Nanobody mutations against a Demerecviridae glutaredoxin

A methionine on a helix near the C terminus lay at the centre of the site on the target, a glutaredoxin from unclassified Demerecviridae. All structures and binding effects described here were computed, and none was measured.

Target sequence: MSYFILGFETGCKPCNQLKELCSKLVVPYTFINAKEAGNETGILLKKIVKELPDEEQVVPALFKKLDSGNFVLVGTGINRNSLYLMEHYA

Starting nanobody: EVQLVESGGGLVQPGRSLTLSCAASGFTFSTKAMGWYRQAPGKQRELVAAINRRITLYADSVKGRFTISRDNAKNSIYLQMNSLRPEDTALYYCAANGSRSDIAHLYWGQGTQVTVSS

Structure prediction before any mutation:
């Protein structure tokens, strides 16, 4: 099981805040730049976000990759993802 | 039913202090990650401070001035705000993580207004 952050590599303070939180909590992650065409994984994660209600189509998006290889969207936006990580990596 | 009730907001002069309180009910308080968020007019809501059973976290803009704390006996968290500045003016919200599932969810209070007049 591993985490993926979909976000913008530049110009995204909330994306940087989520990366910093993961570092403080020692949570490994792979970052995917949403502004790039990307590989098969990047295309999939962007599609998942695009299928959300408009108000939830925001970065950063936090995903969990299960051992099965399937992705689960944890949430979008720094606010909900911050307290999720704080609680689960206490 | 989860309830979060903020209090302690008000109008204060720059350089003064306020203490915000958030009383929580409807969940096992001692295990929850909780935080203070704020929203100024025309801006997005931002994290101010968060606390779990192990660590605290602060936004860079408030480090050294604000302190988050928790009192498990009173099911409450607090935000001690010192050296207040006009840019701290905002509606302050208490939030709690909603579940232990793989999906993040927040419960929010209704907010308490803090106004720092220059």
């Amino acid at each position: 099981m591993s985490y993926f952050i979909l976000g913008f590599e530049t110009g995204c303070k909330p994306c940087n805040q989520l990366k910093e939180l993961c570092s403080k909590l020692v949570v490994p992650y792979t970052f995917i730049n949403a502004k790039e065409a990307g590989n098969e994984t990047g295309i999939l994660l962007k599609k998942i976000v695009k299928e959300l209600p408009d108000e939830e189509q925001v970065v950063p998006a936090l995903f969990k990759k299960l051992d099965s290889g399937n992705f689960v969207l944890v949430g979008t936006g720094i606010n909900r993802n911050s307290l999720y990580l704080m609680e689960h990596y206490a | 039913e989860v309830q979060l009730v903020e209090s302690g907001g008000g109008l204060v002069q720059p350089g003064r202090s306020l203490t915000l309180s958030c009383a929580a009910s409807g969940f096992t308080f001692s295990t929850k990650a909780m935080g203070w968020y704020r929203q100024a007019p025309g801006k997005q809501r931002e994290l101010v401070a968060a606390i779990n059973r192990r660590i605290t976290l602060y936004a860079d803009s408030v480090k050294g001035r604000f302190t988050i704390s928790r009192d498990n006996a009173k099911n409450s968290i607090y935000l001690q705000m010192n050296s207040l500045r006009p840019e701290d003016t905002a509606l302050y919200y208490c939030a709690a993580n909603g579940s232990r599932s793989d999906i993040a969810h927040l419960y929010w209070g209704q907010g308490t207004q803090v106004t720092v007049s220059s």

Numbering runs sequentially along each chain, without an antibody scheme, and every mutation was in the nanobody. At the start, its Ala33 (CDR1) and Ala50, Asn52 and Ile55 (CDR2) surrounded that methionine, target Met86. Framework Tyr37 and CDR3 covered the nearby target residues Asn79, Arg80 and Leu83. Each mutant was built from and compared with the baseline, the best design up to that point.

1. With aspartate in place of Asn52, lysine in place of Ser101 and isoleucine in place of Leu106, computed binding went down sharply. Asn52 had hydrogen-bonded to the backbone of target Met86. In CDR3, Leu106 had rested on target Asn79, Arg80 and Leu83, while Ser101 was peripheral. The mutant could not be placed reliably, so its contacts were unknown.

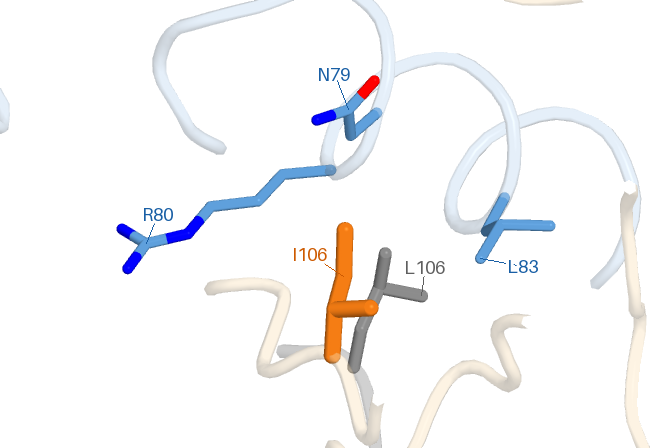
Isoleucine in place of Leu106 near target Asn79, Arg80 and Leu83, with the old side chain gray, the new one orange and target residues blue. Each close-up shows one of several predicted models, with close polar atoms joined by dashes; some don't hold up in repeat predictions, and the text doesn't count them.

2. Tyrosine in place of Ala33, with glutamine in place of Arg100, was strongly disfavored by the calculation. Ala33 had sat against target Met86 and Glu87, its backbone hydrogen-bonded to the latter, whereas Arg100 in CDR3 only grazed target His88. No dependable complex emerged, perhaps because a ring could not fit where a methyl group had been.

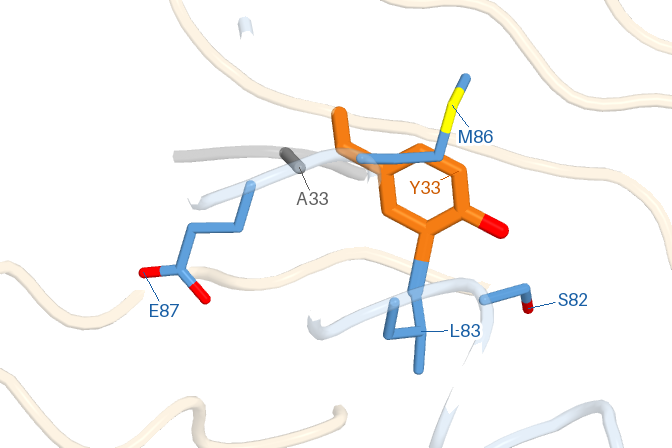
Tyrosine in place of Ala33, beside target Leu83, Met86 and Glu87.

3. Serine in place of Ala33, isoleucine in place of Asn52 and glycine in place of Arg54 decreased predicted affinity. Asn52 and Arg54 had tied CDR2 to the target backbone at Met86 and Tyr89. Neither isoleucine nor glycine can offer a side-chain hydrogen bond, a plausible cost, although the mutant's position was too uncertain to confirm it.

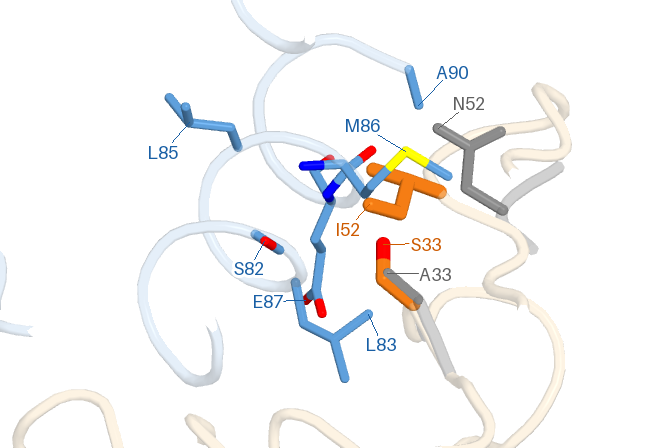
Isoleucine in place of Asn52 and serine in place of Ala33, overlaid on the baseline pose near target Met86, Glu87 and Ala90.

4. The mutant with valine in place of Ala33 and serine in place of Arg100 ranked lower. Val33 touched target Leu83, Met86 and Glu87 but lacked alanine's backbone hydrogen bond, and Ser100 stayed marginal. Nanobody Lys32 lost its salt bridge to target Glu87, and nanobody Ala104 left target Val74, while the framework gained contacts with target Lys13, Pro14 and Gln17. The branched side chain may have tilted the whole nanobody.

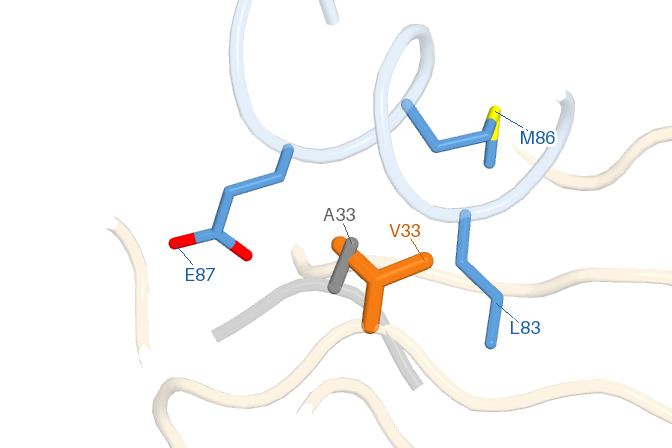
Valine in place of Ala33, with target Leu83, Met86 and Glu87.

5. Arginine in place of Ala33 and tryptophan in place of Asn52 sent computed binding far down. Both original residues had fitted closely against target Met86. The calculation found no convincing arrangement for their much larger replacements, which suggested crowding around the methionine.

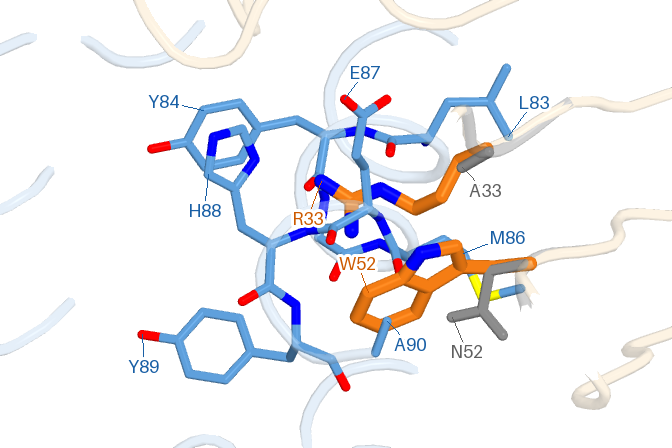
Arginine in place of Ala33 and tryptophan in place of Asn52, overlaid on the baseline pose along target Leu83 to Ala90.

6. Leucine in place of Asn97 and proline in place of Asp102 left predicted affinity about unchanged. In CDR3, Leu97 gave up a hydrogen bond to target Glu87 but added packing against target Tyr84. Pro102 could not keep the salt bridge to target Lys64, while nanobody Lys63 gained one with target Glu20. Gains and losses apparently cancelled, and the baseline was retained.

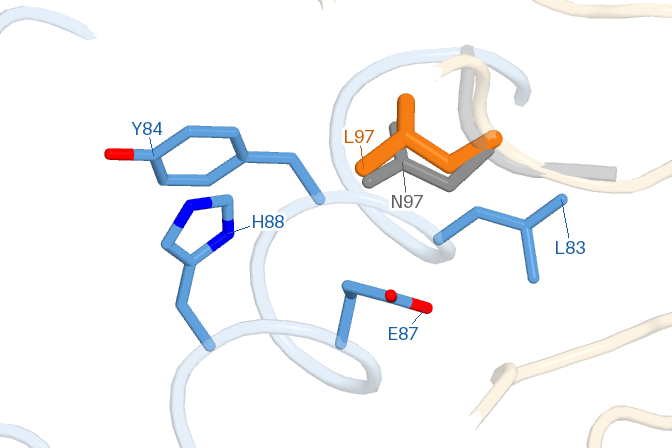
Leucine in place of Asn97, among target Leu83, Tyr84, Glu87 and His88.

7. With serine in place of Asn52, tyrosine in place of Arg53 and isoleucine in place of Leu57, predicted affinity decreased. Ser52 still touched target Met86 but no longer bonded to its backbone, and Tyr53 lost arginine's hydrogen bond to target Ala90. Ile57 stayed on target Lys24 and exchanged target Leu21 for Met86. The missing CDR2 hydrogen bonds seemed the likeliest cause.

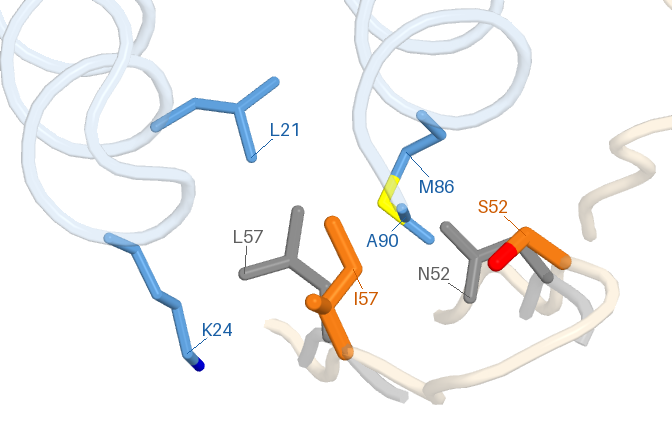
Serine in place of Asn52 and isoleucine in place of Leu57, with target Leu21, Lys24, Met86 and Ala90.

8. A mutant carrying phenylalanine in place of Arg53 and isoleucine in place of Asn97 ranked about level with the baseline and was not kept. Phe53 lay against target Ala90 without the former hydrogen bond, so that bond appeared dispensable here. Ile97 traded the hydrogen bond to target Glu87 for contact with target Tyr84, and nanobody Asp102 lost its salt bridge to target Lys64.

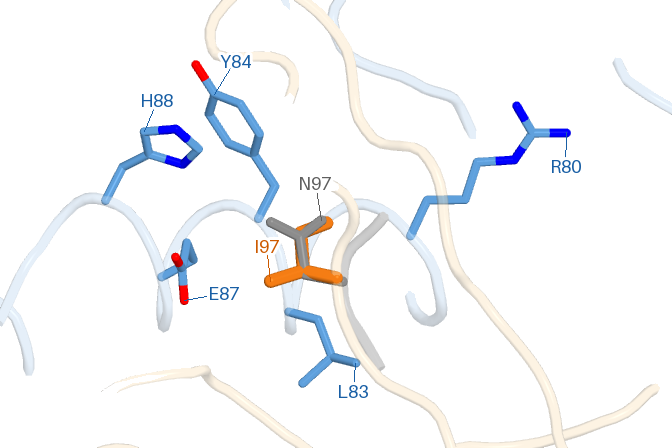
Isoleucine in place of Asn97, near target Leu83, Tyr84 and Glu87.

9. Lysine in place of Gly35, tyrosine in place of Ile55 and tyrosine in place of Asn97 were together heavily disfavored by the calculation. Gly35 in CDR1 had skimmed target Leu83, Ile55 had leaned on target Met86, and Asn97 had met target Leu83 and Glu87. Each mutation added bulk facing the same helix, possibly explaining why no trustworthy binding geometry was found.

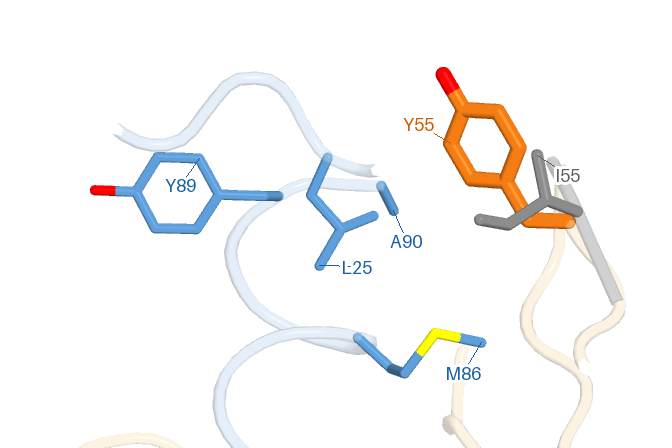
Tyrosine in place of Ile55, overlaid on the baseline pose near target Leu25, Met86, Tyr89 and Ala90.

10. With glutamate in place of Asn52 and asparagine in place of Ile55, computed binding went down steeply. The complex was left unresolved. Glutamate cannot donate a hydrogen bond to a backbone carbonyl as asparagine can, and a polar amide at position 55 probably suited target Met86 less than isoleucine had.

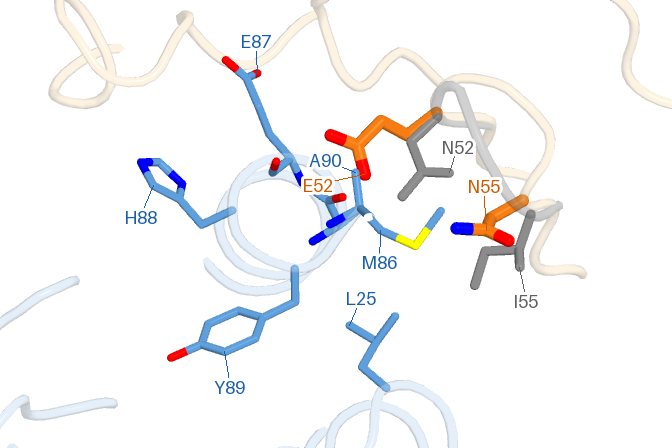
Glutamate in place of Asn52 and asparagine in place of Ile55, overlaid on the baseline pose near target Leu25, Met86 and Ala90.

11. Histidine in place of Ala33, valine in place of Arg54 and isoleucine in place of Ala95 greatly decreased predicted affinity. Valine could not reproduce the hydrogen bond from Arg54 to target Tyr89. The other mutations enlarged alanines facing the helix, with Ala95 in CDR3 just reaching target Leu83. Without a reliable model, these possible costs could not be separated.

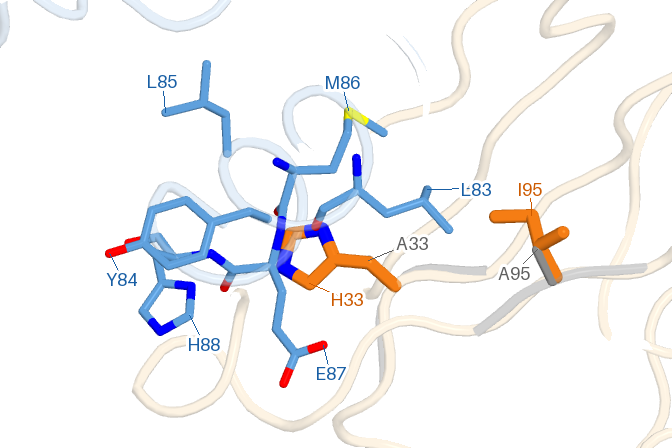
Histidine in place of Ala33 and isoleucine in place of Ala95, overlaid on the baseline pose along target Leu83 to His88.

12. The mutant with phenylalanine in place of Ala50, glycine in place of Leu57 and valine in place of Asp102 ranked far lower. Ala50 had adjoined target Met86, Leu57 had covered target Leu21 and Lys24, and Asp102 had paired with target Lys64. Crowding, lost packing or lost charge could each have contributed, but no well-defined complex was available to check.

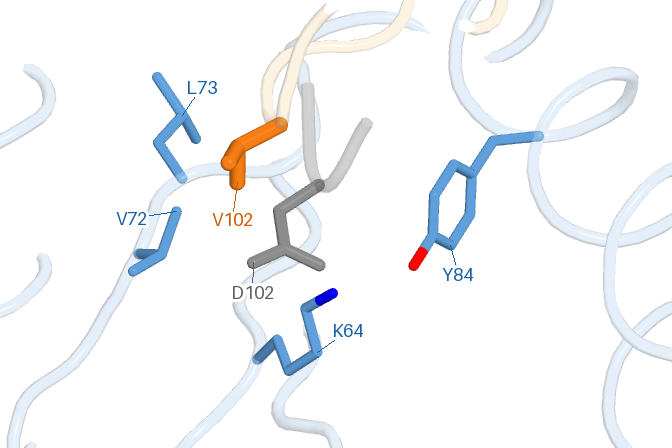
Valine in place of Asp102, near target Lys64, Val72, Leu73 and Tyr84.

13. Arginine in place of Gly35 with aspartate in place of Asn52 was strongly disfavored by the calculation. The nanobody's orientation became uncertain. A long, charged side chain beside target Leu83 was probably hard to accommodate, and aspartate, although shaped like asparagine, lacked a donor for the backbone of target Met86.

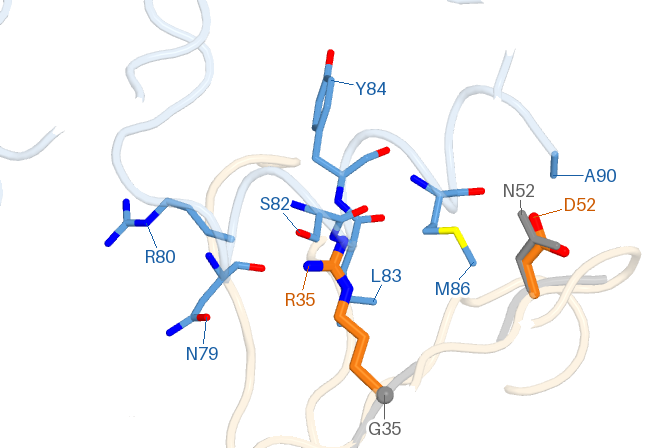
Aspartate in place of Asn52 and arginine in place of Gly35, overlaid on the baseline pose near target Leu83, Met86 and Ala90.

14. With leucine in place of Ala33 and methionine in place of Leu106, predicted affinity decreased sharply. No credible placement was obtained. Both positions stayed hydrophobic, so shape was a likelier problem than polarity, perhaps where Ala33 had nestled against target Met86 and Glu87.

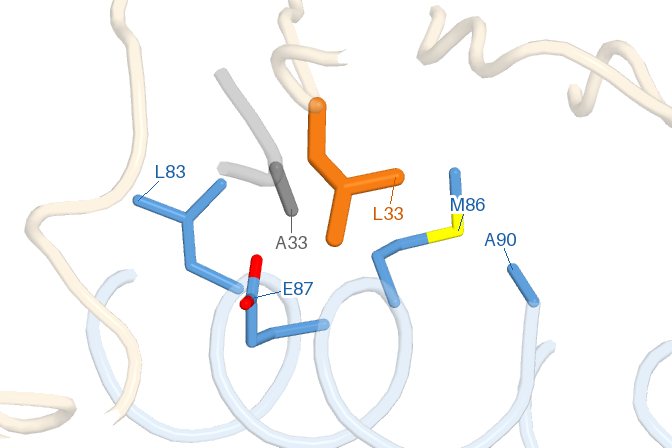
Leucine in place of Ala33, with target Leu83, Met86, Glu87 and Ala90.

15. With histidine in place of Leu57 and leucine in place of Asn97, computed binding went up, and this mutant became the baseline. His57 kept target Leu21 and shifted from target Lys24 to Glu20. Leu97 again exchanged a hydrogen bond for broader packing across target Leu83, Tyr84 and Glu87. Nanobody Glu46 gained a salt bridge to target Lys13, and the backbone of nanobody Ala104 switched from target Val74 to Arg80. Leu97 had brought no net gain in mutant 6, so the difference could reflect adding His57 or avoiding Pro102.

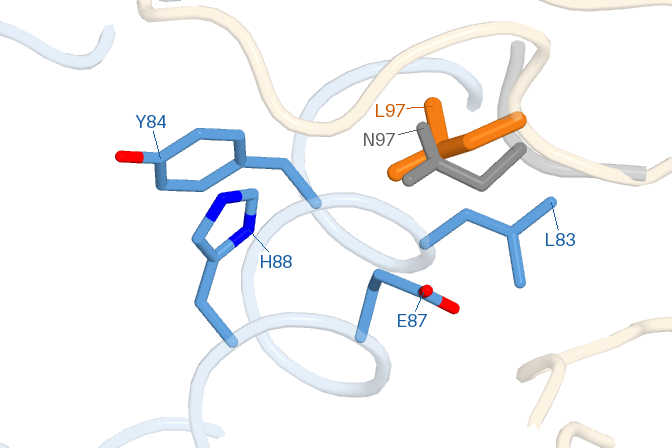
Leucine in place of Asn97, beside target Leu83, Tyr84, Glu87 and His88.

16. Isoleucine in place of Leu97 and leucine in place of Asp102 gave a mutant that ranked lower. Ile97 met the same target residues as leucine had. Asp102 had no persistent target contact in this baseline, and neither did its replacement. The contacts did not explain the decline.

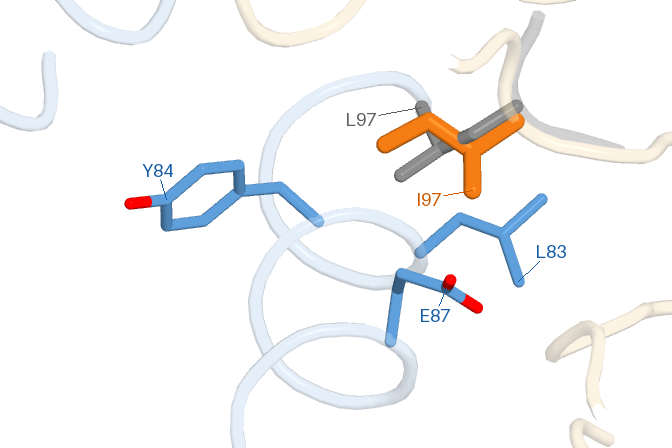
Isoleucine in place of Leu97, with target Leu83, Tyr84 and Glu87.

17. Arginine in place of Lys32 and arginine in place of Ile103 increased predicted affinity, and both were carried forward. In CDR1, Arg32 formed a salt bridge with target Glu87, which the baseline's lysine had merely touched. In CDR3, position 103 moved from brushing target Leu73 and Val74 to brushing target Arg80, and neighbouring Asp102 gained a hydrogen bond to target Tyr84. Either the charge pairing or a resettled loop could have helped.

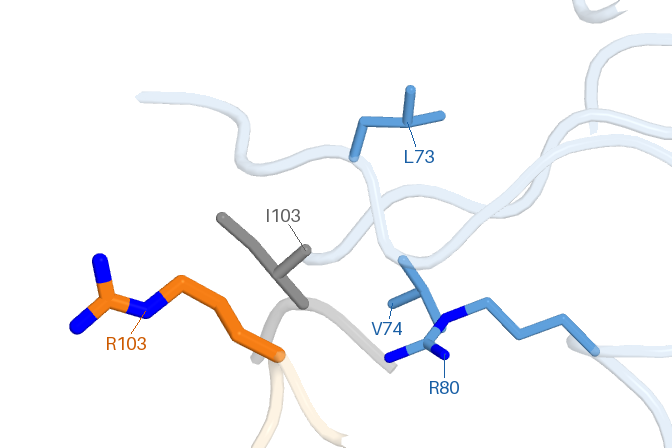
Arginine in place of Ile103, near target Leu73, Val74 and Arg80.

18. Phenylalanine in place of Ile51, glutamate in place of Asp102 and phenylalanine in place of Leu106 were favored by the calculation and entered the baseline. The longer Glu102 kept the salt bridge to target Lys64 and the hydrogen bond to target Tyr84, and now also packed against that tyrosine, though a backbone bond to target Arg80 disappeared. Phe106 spanned target Asn79, Arg80 and Leu83, the last of which the baseline's leucine had missed. Position 51 in CDR2 remained marginal, while framework Tyr93 gained a hydrogen bond to target Asn79. Fuller CDR3 packing was a reasonable explanation, but no mutation was isolated.

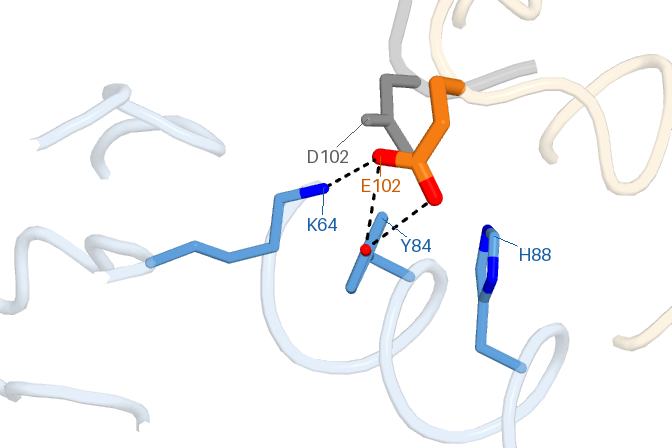
Glutamate in place of Asp102, with target Lys64, Tyr84 and His88.

19. With arginine in place of Ala33 and aspartate in place of Glu102, computed binding went far down. The mutant could not be positioned with any certainty. Glu102 had engaged target Lys64 and Tyr84, but so had aspartate in the preceding baseline. Suspicion therefore fell mainly on arginine in the tight space against target Met86 and Glu87.

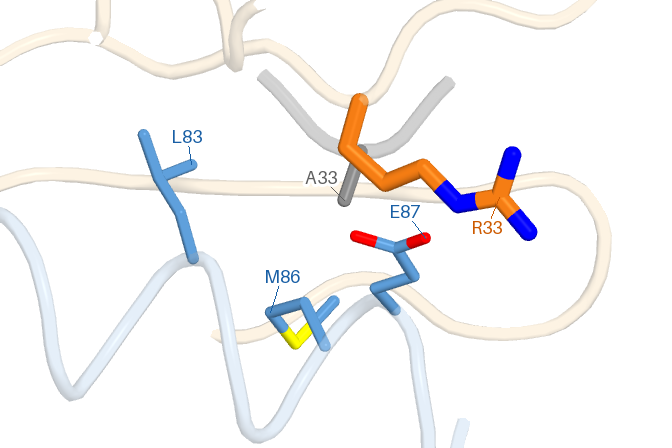
Arginine in place of Ala33, beside target Leu83, Met86 and Glu87.

Mutant 18 was the best design overall, ranking far higher than the start, with a confidently predicted interface. It carried His57 and Leu97 from mutant 15, Arg32 and Arg103 from mutant 17, and its own Phe51, Glu102 and Phe106.

Final nanobody: EVQLVESGGGLVQPGRSLTLSCAASGFTFSTRAMGWYRQAPGKQRELVAAFNRRITHYADSVKGRFTISRDNAKNSIYLQMNSLRPEDTALYYCAALGSRSERAHFYWGQGTQVTVSS

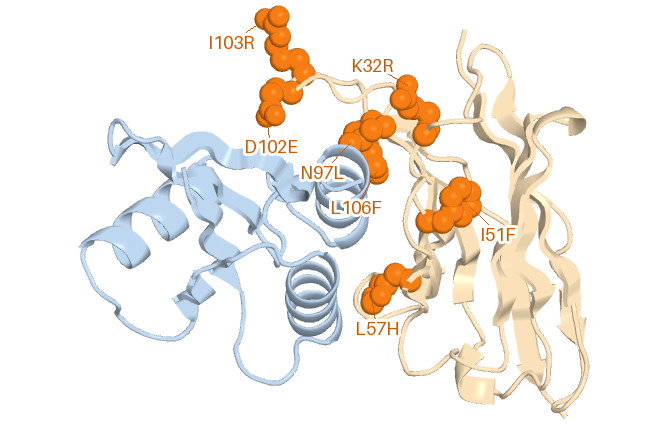
The whole final complex, with the target pale blue, the nanobody pale orange and side chains that differ from the start as orange spheres.

The predictions favored a close fit around target Met86, supplied by the nanobody's small Ala33 and Ala50 and hydrophobic Ile55, with Asn52 and Arg54 hydrogen-bonding to the target backbone. Every mutant that altered Ala33 or Asn52 ranked lower, even with a replacement as modest as serine. Mutations always came in groups, so these preferences were inferred from recurring patterns.

Along target Asn79, Arg80, Leu83 and Tyr84, the favored nanobody presented hydrophobic and aromatic side chains: Tyr37, Leu97 and Phe106. Its acidic Glu102 reached target Lys64 and Tyr84, His57 lay on target Leu21 and Lys24, and framework Glu46 paired with target Lys13. Arg32 belonged to a favored pair of mutations, although its salt bridge was not among the final contacts.

The calculations thus favored keeping alanine at nanobody position 33 and asparagine at 52, while refining packing and charge pairing in CDR3 and at the rim. They argued against bulky or charged side chains at positions 33 and 35, large rings crowding target Met86, and acidic residues where Asn52 met the target backbone.